Side-chain substitutions in a minibinder against a bacterial AAA domain

The starting design is a helical minibinder of 63 residues that finds no reliable placement on its target, a bacterial AAA domain-containing protein. The target sequence used here may represent a single domain of that protein.

Target sequence: MFKRQLKMDLPKHQSAFLWGARQTGKSSFLKSNYPKSIYYDLLDTHELARLSKAPYLLREEILAAPKEQIKKPIIIDEIQKIPELLNEIHWLIENSPAHFILCGSSARKLKTQSTNILGGRAWPFYFSL

Starting design: ESERKKVLKYNVKQFKKDIKKIKDKEKKKELEKLLKELEKAMEKGEPVKDIIFELMDKLEEAQ

All structures, and every gain or loss in binding, are computational predictions that no experiment has checked. Each step alters the best design so far, called the reference, and is compared with it. Substitutions are always in the binder, and target residues are identified as such.

The first step combines M56->I and E60->L in helix 3 and is predicted to be strongly advantageous. The binder now takes a defined position, with I56 against the target's W19 and Y126 and L60 against its W19, G20, A21 and S106. Branched hydrocarbon side chains plausibly suit this partly aromatic surface, where a glutamate would be costly to bury, although this step cannot separate the two contributions. Both substitutions are carried forward.

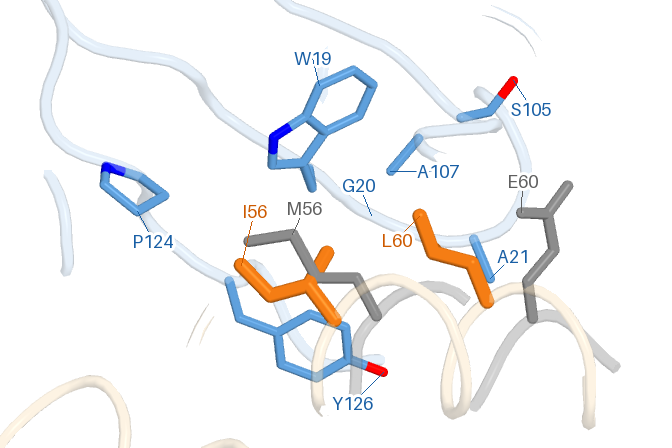
M56->I and E60->L, with old side chains in gray, new ones in orange and target residues, including W19, G20, A21 and Y126, in blue. Only one of the repeated predictions is pictured each time, with dashes for its possible hydrogen bonds; the description keeps to bonds found in a majority of the models.

L59->M, also in helix 3, is inferior by the score. Methionine touches target Y126 as leucine does, but in helix 1, Y10 and K17 lose their hydrogen bonds to the target backbone at Y126 and L129, respectively. The more flexible side chain may shift how the helices sit. L59 stays.

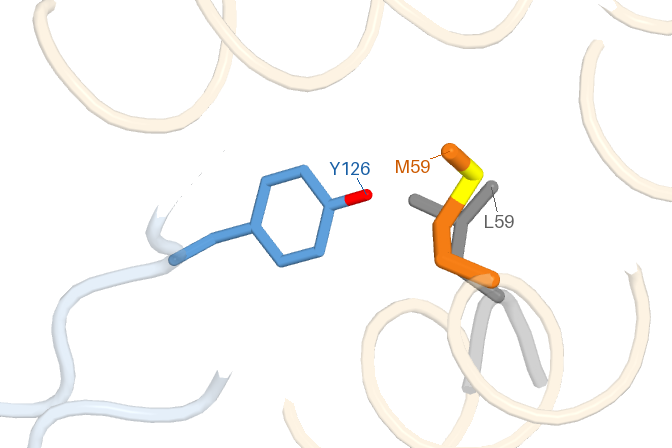
L59->M beside target Y126.

At the same position, L59->Y is predicted to be severely damaging. Whereas leucine rests on target Y126, the tyrosine variant cannot be placed on the target with confidence. Together with the methionine result, this suggests a site fitted to the compact shape of leucine.

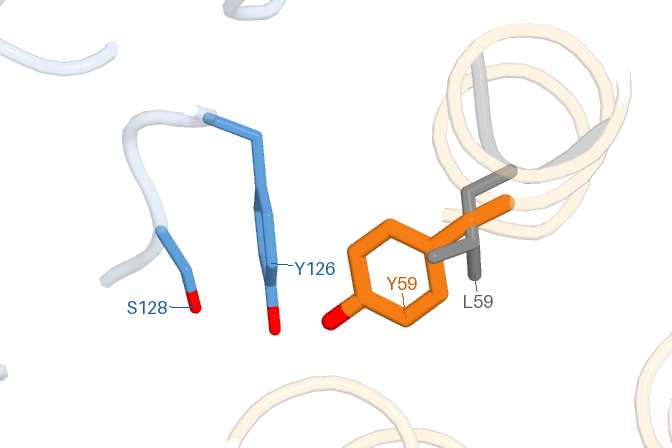
L59->Y with target Y126 and S128.

With I56->P, the design is far inferior by the score. Isoleucine's packing on target W19 and Y126 gives way to a complex with no dependable arrangement. Proline lacks the amide hydrogen needed within a helix, so it probably distorts helix 3 as well as removing useful surface. I56 is retained.

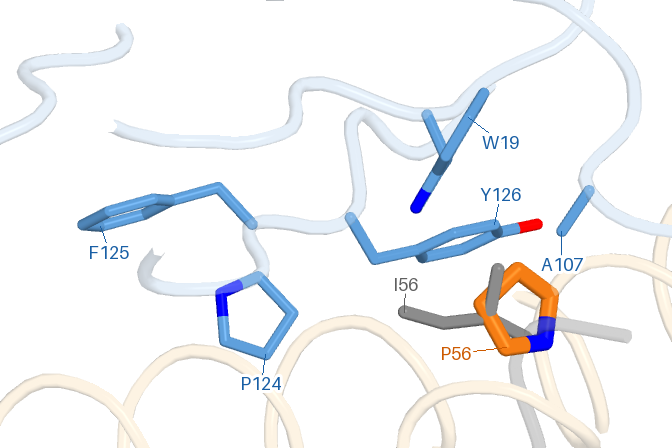
I56->P among target residues including W19, P124 and Y126.

The next step pairs K6->P with K17->N in helix 1 and is predicted to be damaging. Position 6 has no consistent contact with the target before or after. Position 17 trades a hydrogen bond to the backbone of target L129 for one to target S128, and L60 loses target W19. Either a helix disturbed by proline or the shorter reach of asparagine could be responsible, and neither substitution is kept.

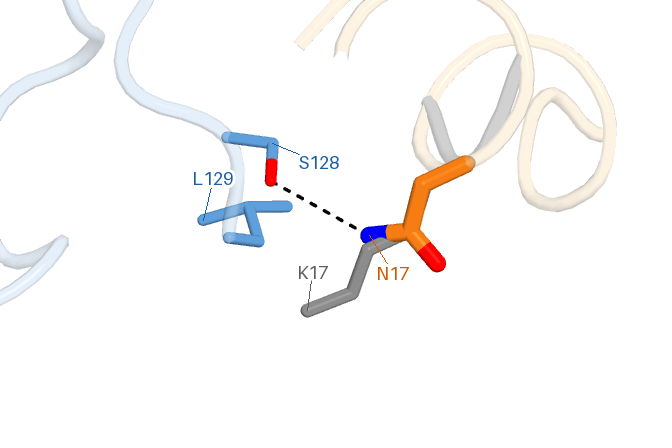
K17->N near target S128 and L129.

E3->M, at the beginning of helix 1, is superior by the score. The glutamate only grazes target D9, whereas methionine lies against the target's L10, P11 and W123. The likely benefit is that a nonpolar side chain covers a hydrophobic patch, and removing a negative charge near an aspartate may also help. This variant becomes the reference.

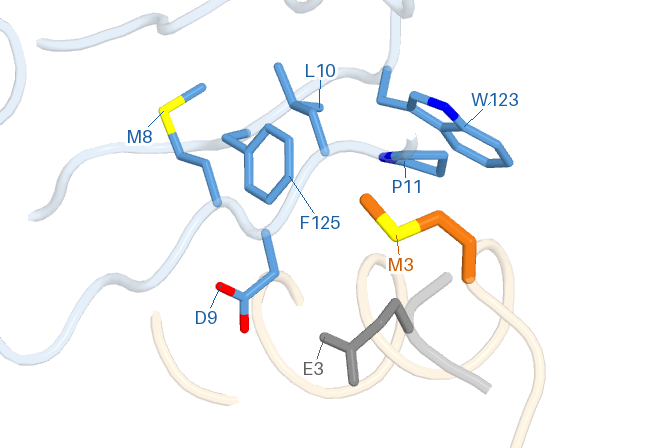
E3->M with target residues including D9, L10, P11 and W123.

The reversion L60->E is predicted to be damaging. Glutamate touches target S106 in place of the target's W19, G20 and A21. Elsewhere, K49 and F53 gain contacts, but R4 loses target W123, and D18 and Q63 lose interactions with target L129. This step isolates one of the first two substitutions and supports a contribution from L60 itself, which is kept.

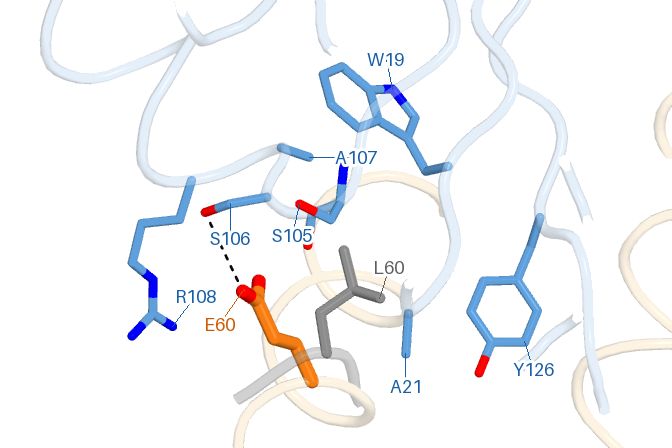
L60->E with target residues including W19, A21 and S106.

V7->Y in helix 1 is predicted to be tolerated, with no clear gain. Tyrosine keeps valine's contacts with target W123 and F125 and adds target P11, while L8, Y10 and F53 also gain packing. However, M3 loses the target's L10, P11 and W123. The ring appears to compete with M3 for one patch, so that gains and losses cancel. The reference is unchanged.

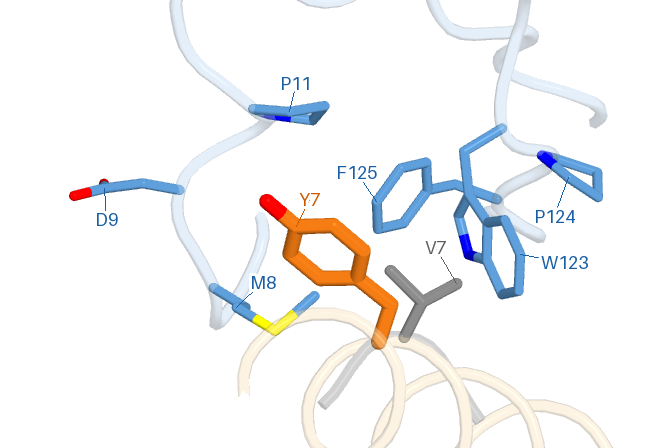
V7->Y with target residues including P11, W123 and F125.

Made together, M3->F and R4->E are superior by the score. F3 keeps the target's L10, P11 and W123 and extends to its Q14 and F125, while position 4 touches target W123 with either side chain. In helix 3, K49 gains target W123, and F53 gains target F17 and P124. Broader coverage by the aromatic ring is a plausible explanation, but the charge reversal may contribute too. Both enter the reference.

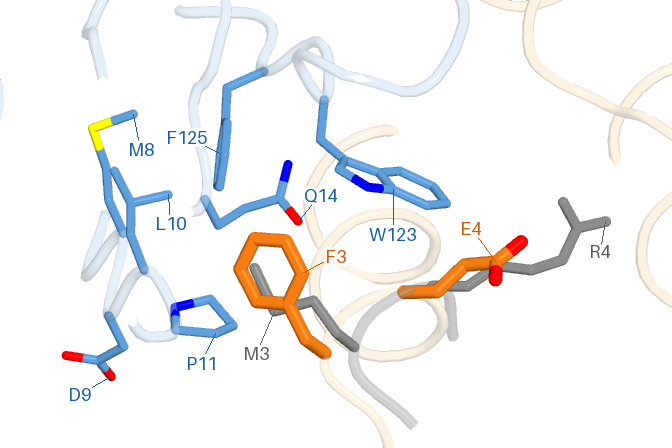
M3->F and R4->E with target residues including L10, P11, W123 and F125.

F53->Y in helix 3 leaves the design about level by the score. Tyrosine adds a hydrogen bond to target W19 and contacts with target A107 and K111, but leaves target F17. Meanwhile, D57 exchanges its salt bridge with target R108 for a hydrogen bond to that residue's backbone, and I52 and L60 lose some packing. The new interactions seem only to offset those lost, and F53 remains.

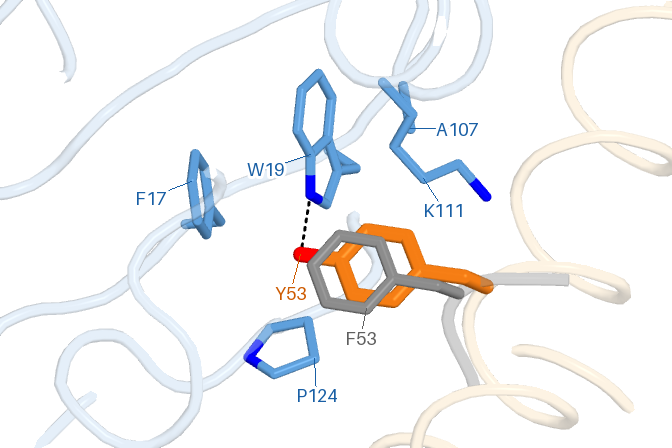
F53->Y among target F17, W19, A107, K111 and P124.

Back in helix 1, Y10->Q is predicted to be damaging. Tyrosine spans the target's L6, F125 and Y126 and hydrogen bonds to the backbone of the last. Glutamine keeps target L6 and bonds to the backbone of target K7, which apparently does not make up for leaving the aromatic strand residues. It is not adopted.

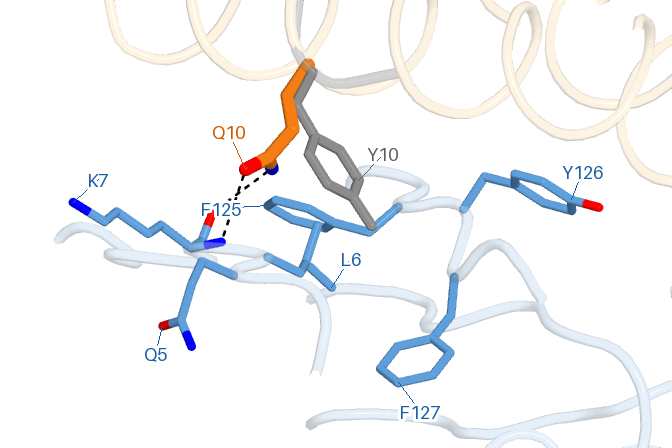
Y10->Q with target residues including L6, K7, F125 and Y126.

The neighboring substitution N11->M is far inferior by the score. Asparagine hydrogen bonds to the target backbone at P124 and Y126. Methionine lies along the same stretch but cannot replace those bonds, and the bonds from Y10 to target Y126 and from binder Q14 to target S128 also disappear. The small amide probably holds helix 1 in register with the strand, and N11 stays.

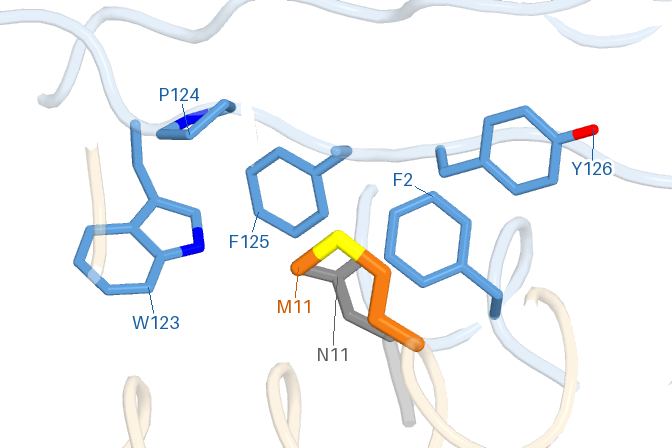
N11->M with target residues including P124, F125 and Y126.

V7->W is predicted to be advantageous. Valine in this reference touches only target F125, whereas tryptophan covers the target's W123, P124 and F125 and hydrogen bonds to the backbone of that proline. F3 keeps its patch, exchanging target Q14 for target D9. The indole offers both a broad face and an NH donor, which may explain a gain that tyrosine does not give, although tyrosine is tested with different residues at positions 3 and 4. W7 is carried forward.

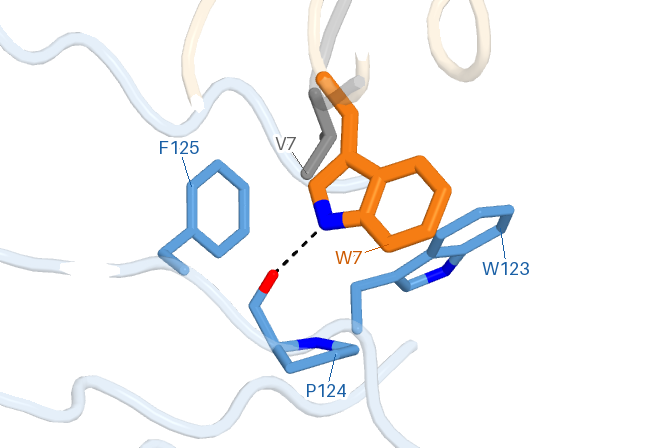
V7->W beside target W123, P124 and F125.

Y10->L gives a design that is inferior by the score. Leucine retains target L6 and F125 but loses both the packing and the backbone hydrogen bond at target Y126. Further along, binder Q14 loses its bond to target S128, and D18 shifts from target L129 to target S128. Since glutamine also fares worse here, the position seems to need tyrosine's combination of ring and hydroxyl, and Y10 is kept.

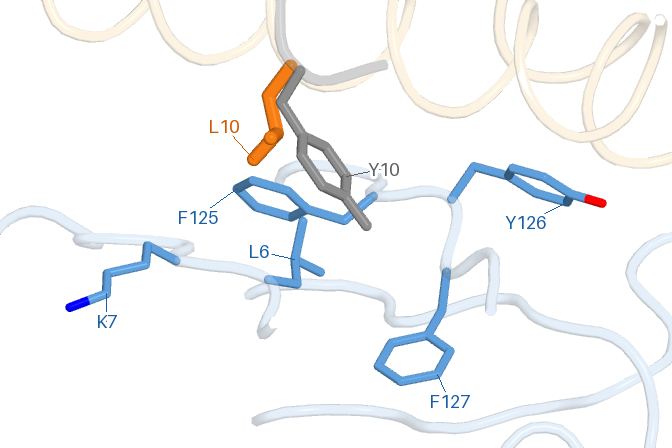
Y10->L with target residues including L6, F125 and Y126.

In helix 1, Q14->M is predicted to be tolerated, without improving on the reference. Methionine preserves the packing on target Y126 and S128 but gives up the hydrogen bond to the serine. F53 gains target K111, while L60 loses target W19. That hydrogen bond therefore appears dispensable, though the reference keeps its glutamine.

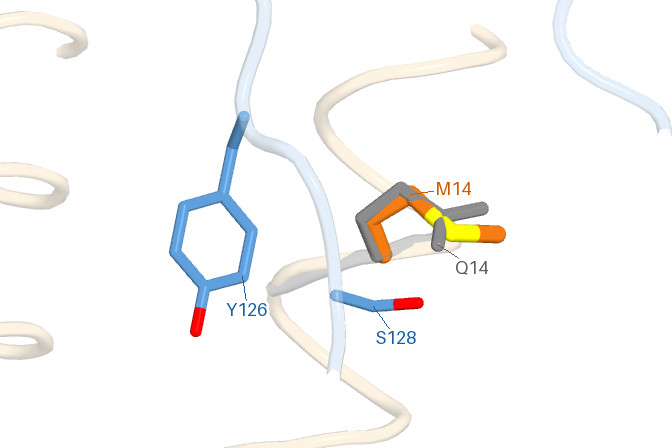
Q14->M beside target Y126 and S128.

K21->W, further along helix 1, is neither superior nor inferior by the score. Lysine only brushes target L129, and tryptophan finds no lasting contact. The position probably lies too far from the interface for added bulk to matter, and K21 remains.

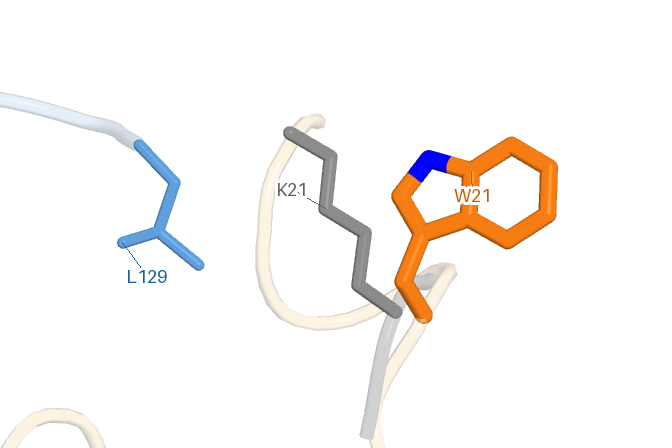
K21->W with target L129.

F3->R is predicted to be damaging. Phenylalanine covers the target's D9, L10, P11, W123 and F125, whereas arginine makes only glancing contact with its K12 and Q14. W7 picks up the target's M8, P11 and Q14 but loses its packing and hydrogen bond at target P124, and Y10 loses packing on target Y126. The charged side chain seems to abandon the hydrophobic patch and let W7 drift from the strand. F3 is retained.

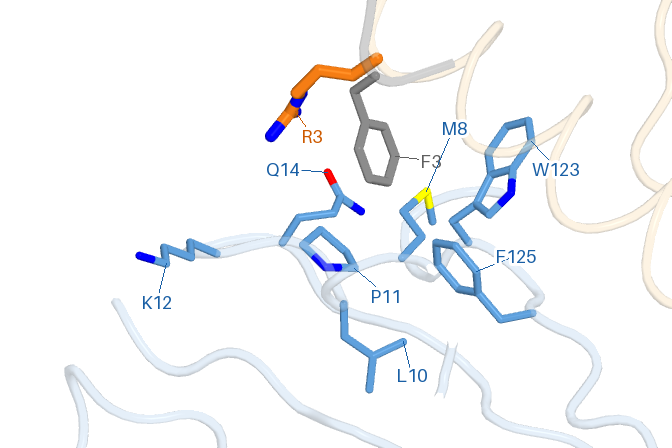
F3->R with target residues including L10, P11, K12, Q14 and W123.

The best design overall is the reference established by V7->W. It differs from the start by E3->F, R4->E, V7->W, M56->I and E60->L, is far superior to it by the score, and has a confidently predicted interface.

Final design: ESFEKKWLKYNVKQFKKDIKKIKDKEKKKELEKLLKELEKAMEKGEPVKDIIFELIDKLLEAQ

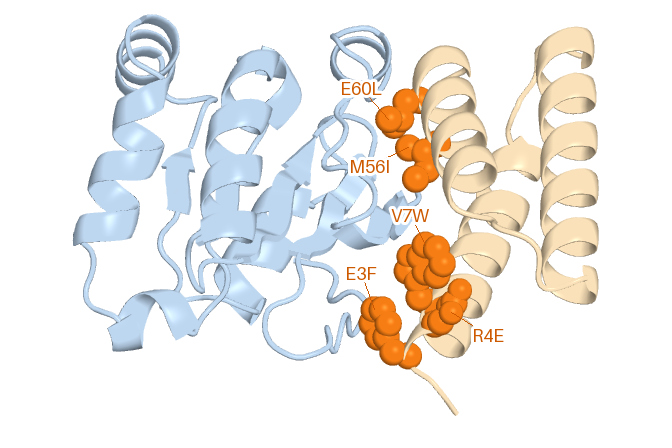
The final complex, with the target in pale blue, the binder in pale orange and side chains that differ from the start as orange spheres.

The predictions favor a binder that covers the target strand from W123 to Y126 with nonpolar surface while hydrogen bonding to its backbone. On helix 1, this means a large hydrophobic residue such as phenylalanine at position 3, tryptophan at 7, tyrosine at 10 and, especially, asparagine at 11. On helix 3, they favor the branched aliphatic side chains I56, L59 and L60 over the surface around target W19 and Y126. The modelled salt bridges from E54 to target K111 and from D57 to target R108 and K111 suggest that acidic residues suit that edge, although no step tests them.

The predictions disfavor arginine at position 3, glutamate at 3 or 60, longer or bulkier residues at 59, proline within the interface helices, and replacements at 10 or 11 that sacrifice hydrogen bonds to the strand backbone. The substitutions tried at 14, 21 and 53 make little difference. Added bulk tends to improve predicted binding where it reaches new target surface while leaving the neighboring anchors in place.